# Reading an antibody interface with a SnoaL-like protein

The target is a SnoaL-like domain-containing protein. Its binding site combines a helical stretch, a largely aromatic patch of strands and the loops around them.

Target sequence: MSFRTTSEVVHRFNRAFLERDTSSLAELIAEDCVMEARGPAPDGARYEGLAECLEFCRSLVEDRAGRFEPEAVVVTGERAMVRWRYRFGDGPADSVRGVNLVLVRDGRIVESLGYGKTTGDAPSPAFRARP

Starting antibody Fv: VH: QITLKESGPTLVKPTQTLTLTCTFSGFSLKNTFIFVSWIRQPPGKALEWLASIGAYIDNLNNPSLKSRLTVTKDTSKNQVVLTMTNMDPVDTATYYCARMKYNFAFGGLLDVWGQGTLVTVSS VL: DIQMTQSPSSLSTSVGDRVTITCRASQGLDIYLAWYQQKPGKAPKLLIYAARHLQSGVASRFSGSGSGTDFTFTISSLQPEDVATYFCQQTESPLATFGQGTKLEIK

All structures and binding outcomes here are computed predictions, not measurements. Numbering runs sequentially along each chain. Each candidate is made from and compared with the current lead, initially the starting design.

## The heavy-chain loops

Heavy-chain Asn103 hydrogen-bonds to target Asp63 and Tyr86, while Ala105 rests against target Tyr86 and Phe88. What happens to predicted affinity when heavy-chain Asn103Met and Ala105Leu are introduced?

Result: It falls sharply, and no reliable pose emerges. Lost hydrogen bonds or crowding by leucine could be responsible.

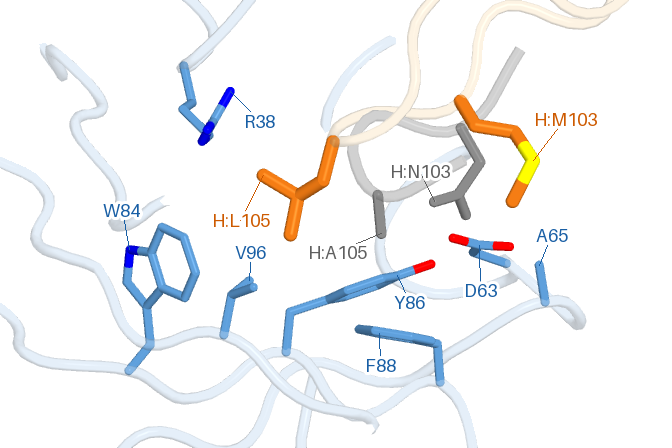
Heavy-chain Asn103Met and Ala105Leu near target Asp63, Tyr86 and Phe88, with old side chains gray, new ones orange and target residues blue. Throughout, dashed lines are the polar contacts of just the one model drawn; a bond that most other predictions lack is treated as absent in the text.

Heavy-chain Asn31 grazes target Glu55 and Ser59. What consequence does Asn31Asp have for binding?

Result: Predicted binding becomes much weaker, with no dependable placement. The new negative charge may be repelled by target Glu55.

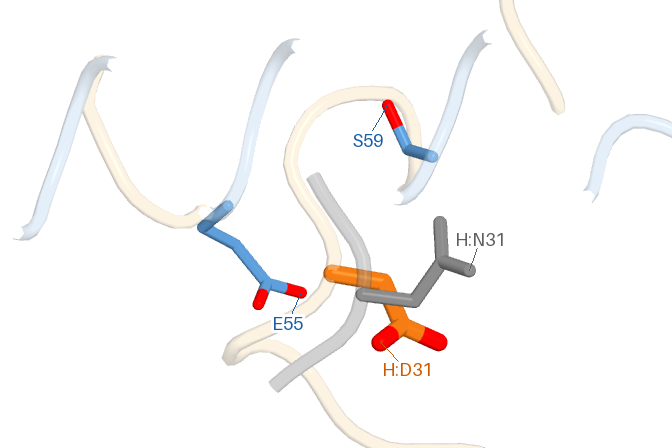
Heavy-chain Asn31Asp beside target Glu55 and Ser59.

Light-chain Tyr32 hydrogen-bonds to target Arg38. Is binding gained or reduced when light-chain Tyr32Trp joins heavy-chain Asn31Gln, beside the target helix, and Ala105Ser, against the aromatic patch?

Result: Greatly reduced, in the prediction. With three mutations and no trustworthy pose, the cause stays open.

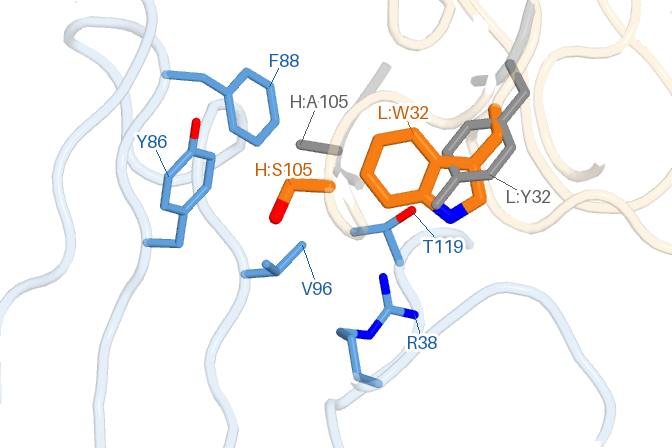
Heavy-chain Ala105Ser and light-chain Tyr32Trp near target Arg38, Tyr86 and Phe88.

## The light-chain edge and the helical face

Light-chain Asp30 brushes target Thr118 and Thr119. True or false: relative to the current lead, Asp30Asn would favor binding.

Result: True, as modelled, and this candidate becomes the current lead. Asparagine makes only faint contact, which hardly explains the gain. Elsewhere, heavy-chain Tyr56 meets target Tyr47 and the heavy-chain Ala105 backbone bonds to target Thr119, while light-chain Arg52 loses a hydrogen bond.

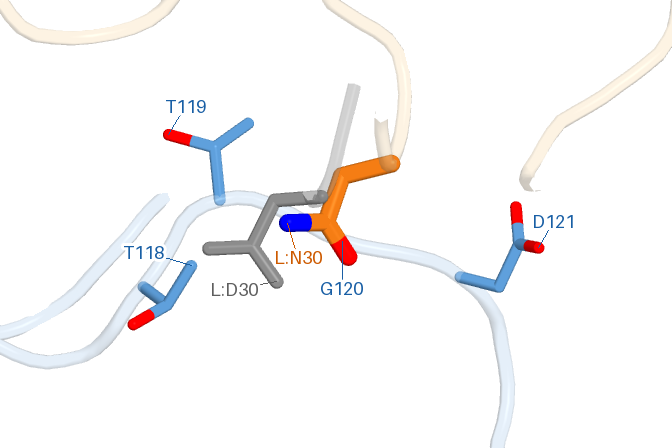
Light-chain Asp30Asn beside target Thr118, Thr119 and Gly120.

Heavy-chain Phe33 lies against target Phe56, Ser59 and Leu60, and heavy-chain Tyr56 against target Tyr47 and Glu52. Evaluate Phe33Leu with Tyr56Arg: better binder, worse binder, or equivalent?

Result: A better predicted binder, so both carry forward. Arginine keeps the Tyr47 contact, bonds to the target Arg46 backbone and forms a salt bridge with Glu52. Leucine loses target Phe56. Charge pairing plausibly helps, though neither mutation is tested alone.

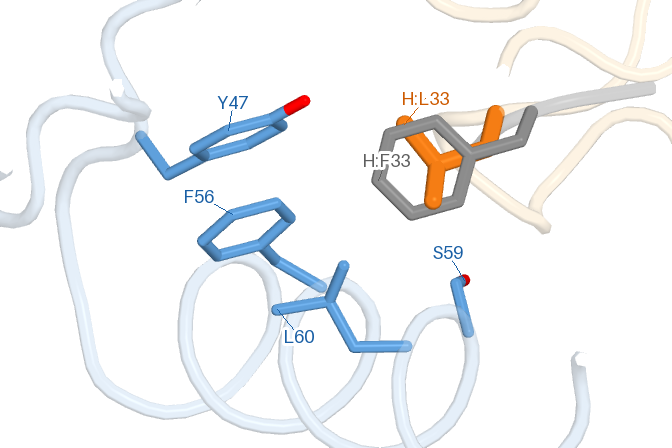
Heavy-chain Phe33Leu near target Phe56, Ser59 and Leu60.

Heavy-chain Thr32 touches target Tyr47 and Glu55, and heavy-chain Phe106 touches target Ala65 and Phe88. Light-chain His53 meets target Phe88 and hydrogen-bonds to Asp94. Does combining Thr32Val, Phe106Ile and His53Leu tend to improve or spoil binding?

Result: It tends to improve predicted binding, and all three are kept. Valine nestles against target Tyr47 and Phe56, its backbone bonding to Ser59. Isoleucine and leucine both contact target Phe88. Aliphatic side chains may suit these aromatic surfaces.

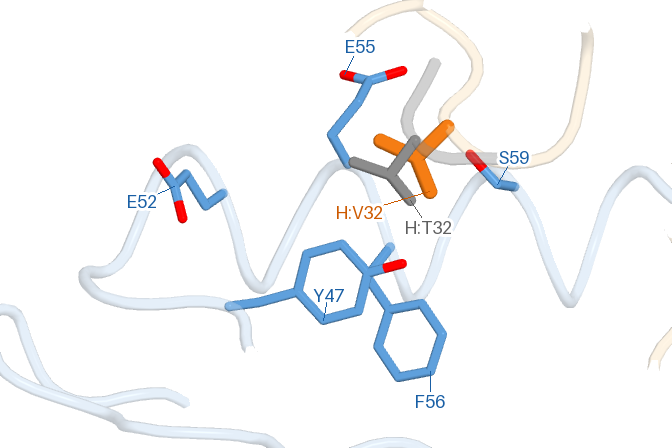
Heavy-chain Thr32Val among target Tyr47, Phe56 and Ser59.

## CDR-H3 and its neighbors

Heavy-chain Asn103 still bonds to target Asp63 and Tyr86, and light-chain Asn30 now bonds to the target Thr119 backbone. What happens to affinity with Asn103Tyr and Asn30Thr?

Result: Predicted affinity falls steeply, leaving the pose uncertain. Tyrosine may be too bulky to reproduce asparagine's hydrogen bonds, although the light-chain mutation could also contribute.

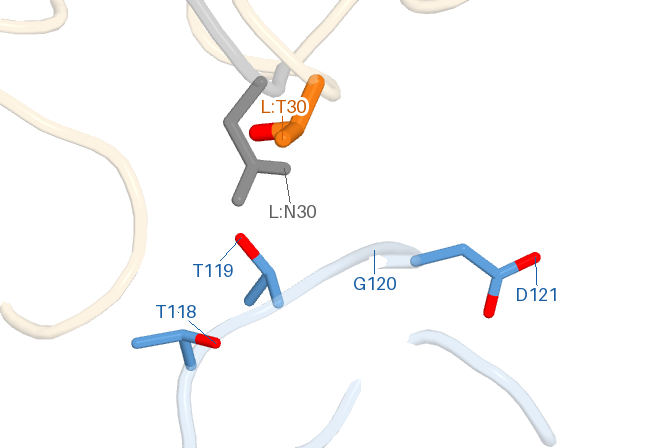
Light-chain Asn30Thr beside target Thr118, Thr119 and Gly120.

Heavy-chain Gly108 has no stable target contact, heavy-chain Leu33 touches target Ser59 and Leu60, and light-chain Asn30 bonds to target Thr119. What consequence does Gly108Tyr have alongside the reversions Leu33Phe and Asn30Asp?

Result: Predicted binding becomes stronger, making this the current lead. Phenylalanine regains target Phe56, aspartate hydrogen-bonds to Thr119, and tyrosine skims target Pro40. Heavy-chain Tyr102 now leans on target Gly39 and Pro40, while heavy-chain Ile106 leaves target Phe88. Fuller helix packing or a shifted CDR-H3 could explain the gain.

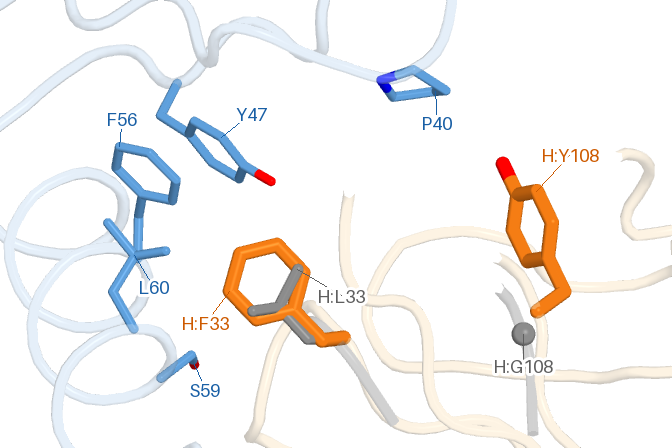
Heavy-chain Leu33Phe and Gly108Tyr with target Pro40, Phe56 and Leu60.

Heavy-chain Phe104 sits among target Arg38, Phe68, Trp84, Tyr86 and Val96. Light-chain Tyr32 now grazes target Thr119, and light-chain Leu53 meets target Phe88 and Gly89. Is binding gained or reduced with Phe104Gly, Tyr32Leu and Leu53Ile?

Result: Reduced, as computed. Glycine retains only a trace of contact with target Arg38, leucine finds no lasting partner, and isoleucine shifts to target Asp94. Emptying the aromatic pocket is a likely cost.

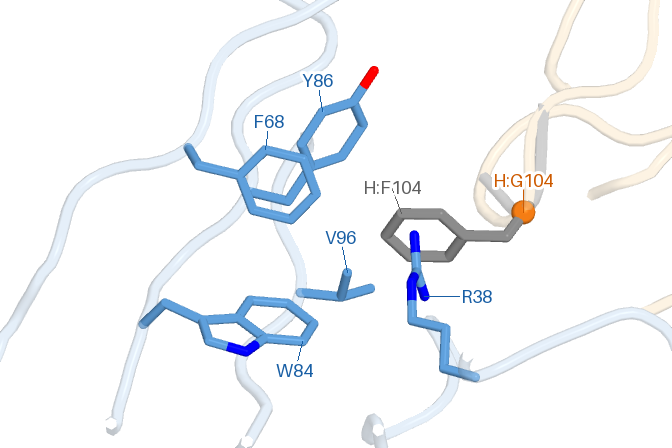
Heavy-chain Phe104Gly among target Arg38, Phe68, Trp84, Tyr86 and Val96.

Heavy-chain Val32 contacts target Tyr47, Glu55, Phe56 and Ser59, while heavy-chain Ile106 just reaches target Ala65. True or false: Val32Arg with Ile106Trp would favor binding.

Result: False; the pair is predicted to disfavor it strongly. No convincing pose is found, and either larger side chain might crowd the interface.

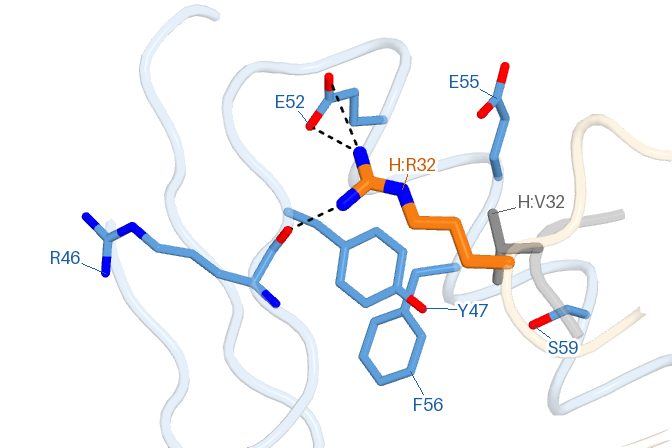
Heavy-chain Val32Arg near target Tyr47, Glu55 and Phe56.

Heavy-chain Ala105 rests on target Tyr86 and Phe88. Evaluate Ala105Ser alone: better binder, worse binder, or equivalent?

Result: A far worse predicted binder. Serine hydrogen-bonds to target Asp63 and keeps Tyr86, but loses Phe88, and contacts elsewhere slip. The new bond probably fails to repay the cost of burying a hydroxyl beside aromatic rings.

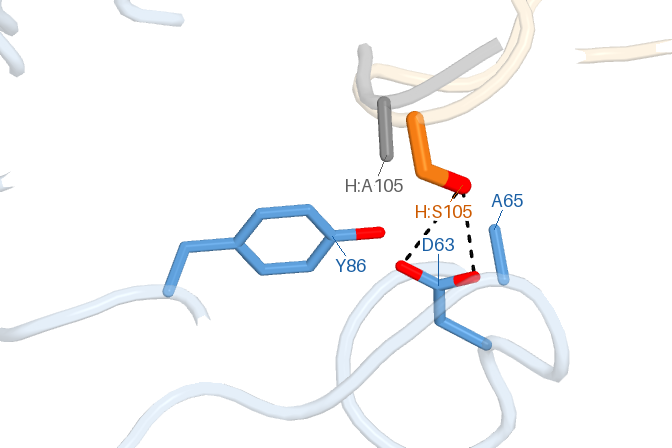
Heavy-chain Ala105Ser near target Asp63, Ala65 and Tyr86, with the old binder overlaid on the new pose.

Heavy-chain Asn31 now hydrogen-bonds to target Ser59 and Glu62, heavy-chain Phe104 fills the pocket, and light-chain Ile31 touches target Phe88, Thr119 and Gly120. Do Asn31Lys, Phe104Leu and Ile31Asn together tend to improve or spoil binding?

Result: They spoil predicted binding badly, and the pose is unresolved. Lost hydrogen bonds and poorer nonpolar packing are both plausible causes.

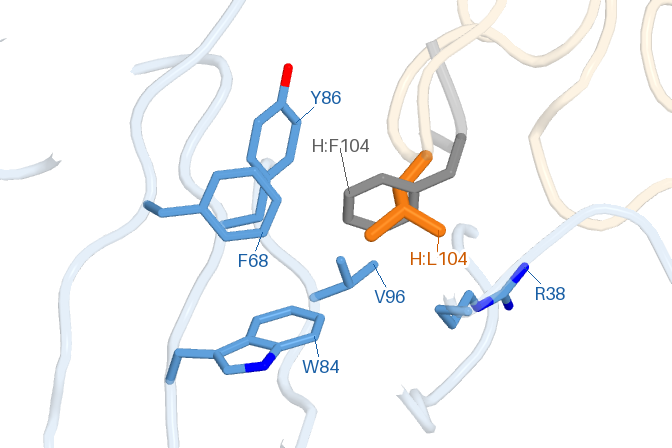
Heavy-chain Phe104Leu among target Phe68, Trp84 and Tyr86.

## CDR-L1 and CDR-H1

Light-chain Tyr32 lightly touches target Thr119. What happens to affinity when Tyr32Leu is introduced by itself?

Result: Predicted affinity holds about steady, and the current lead stays. Leucine makes no persistent contact, so the ring seems dispensable here. The earlier loss involving this mutation therefore points toward heavy-chain Phe104Gly or light-chain Leu53Ile.

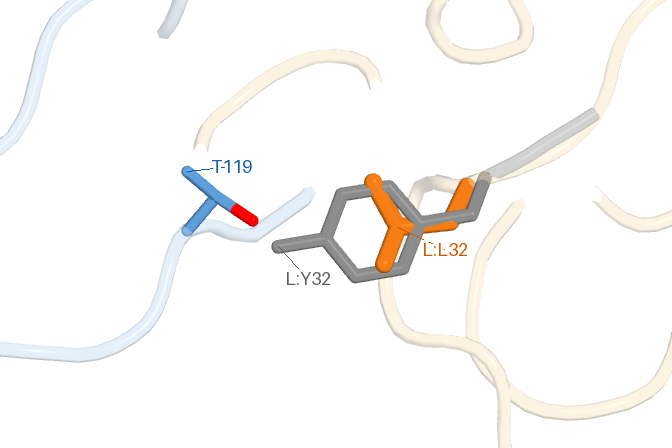
Light-chain Tyr32Leu beside target Thr119.

Heavy-chain Lys30 brushes target Glu55. What consequence does Lys30Arg have for binding?

Result: Essentially none is predicted, and lysine is retained. Arginine offers the same charge and the same glancing contact, which probably explains the tie.

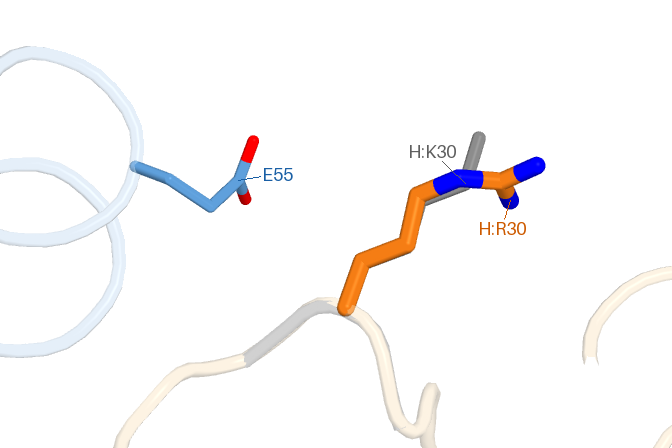
Heavy-chain Lys30Arg beside target Glu55.

## The whole interface

The best design carries heavy-chain Thr32Val, Tyr56Arg, Phe106Ile and Gly108Tyr with light-chain His53Leu. Its interface is confidently modelled, and its predicted binding is far better than the start's.

Final sequence: VH: QITLKESGPTLVKPTQTLTLTCTFSGFSLKNVFIFVSWIRQPPGKALEWLASIGARIDNLNNPSLKSRLTVTKDTSKNQVVLTMTNMDPVDTATYYCARMKYNFAIGYLLDVWGQGTLVTVSS VL: DIQMTQSPSSLSTSVGDRVTITCRASQGLDIYLAWYQQKPGKAPKLLIYAARLLQSGVASRFSGSGSGTDFTFTISSLQPEDVATYFCQQTESPLATFGQGTKLEIK

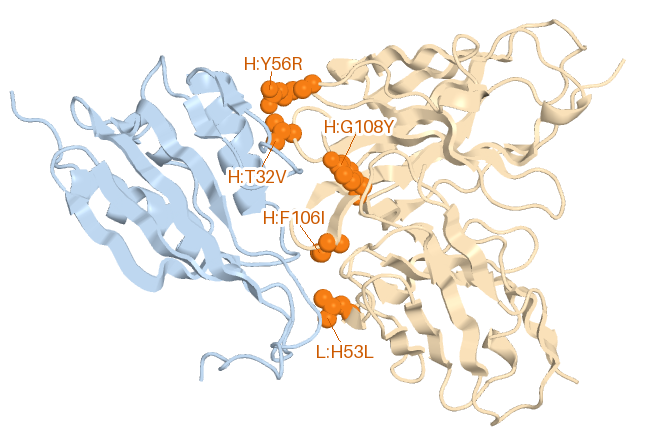
The final complex, with the target pale blue, the binder pale orange and side chains that differ from the start as orange spheres.

At the center, the predictions favor a heavy chain with polar Asn103 bonding to target Asp63 and Tyr86, aromatic Phe104 filling the pocket, and small, nonpolar Ala105. Along the target helix, they favor heavy-chain Asn31 for neutral hydrogen bonding, with compact Val32 and aromatic Phe33 for packing. Heavy-chain Arg56 reaches the neighboring strand. In the light chain, nonpolar Ile31 and Leu53 cover target Phe88, while Arg52 pairs with target Asp94.

The clearest things to avoid are aspartate at heavy-chain 31 and serine at heavy-chain 105, each costly alone. Bulkier residues at heavy-chain 32 or 103 and smaller ones at 104 also look unfavorable, though only combined mutations support this. Heavy-chain 30 and light-chain 32 appear more forgiving, accepting arginine and leucine respectively.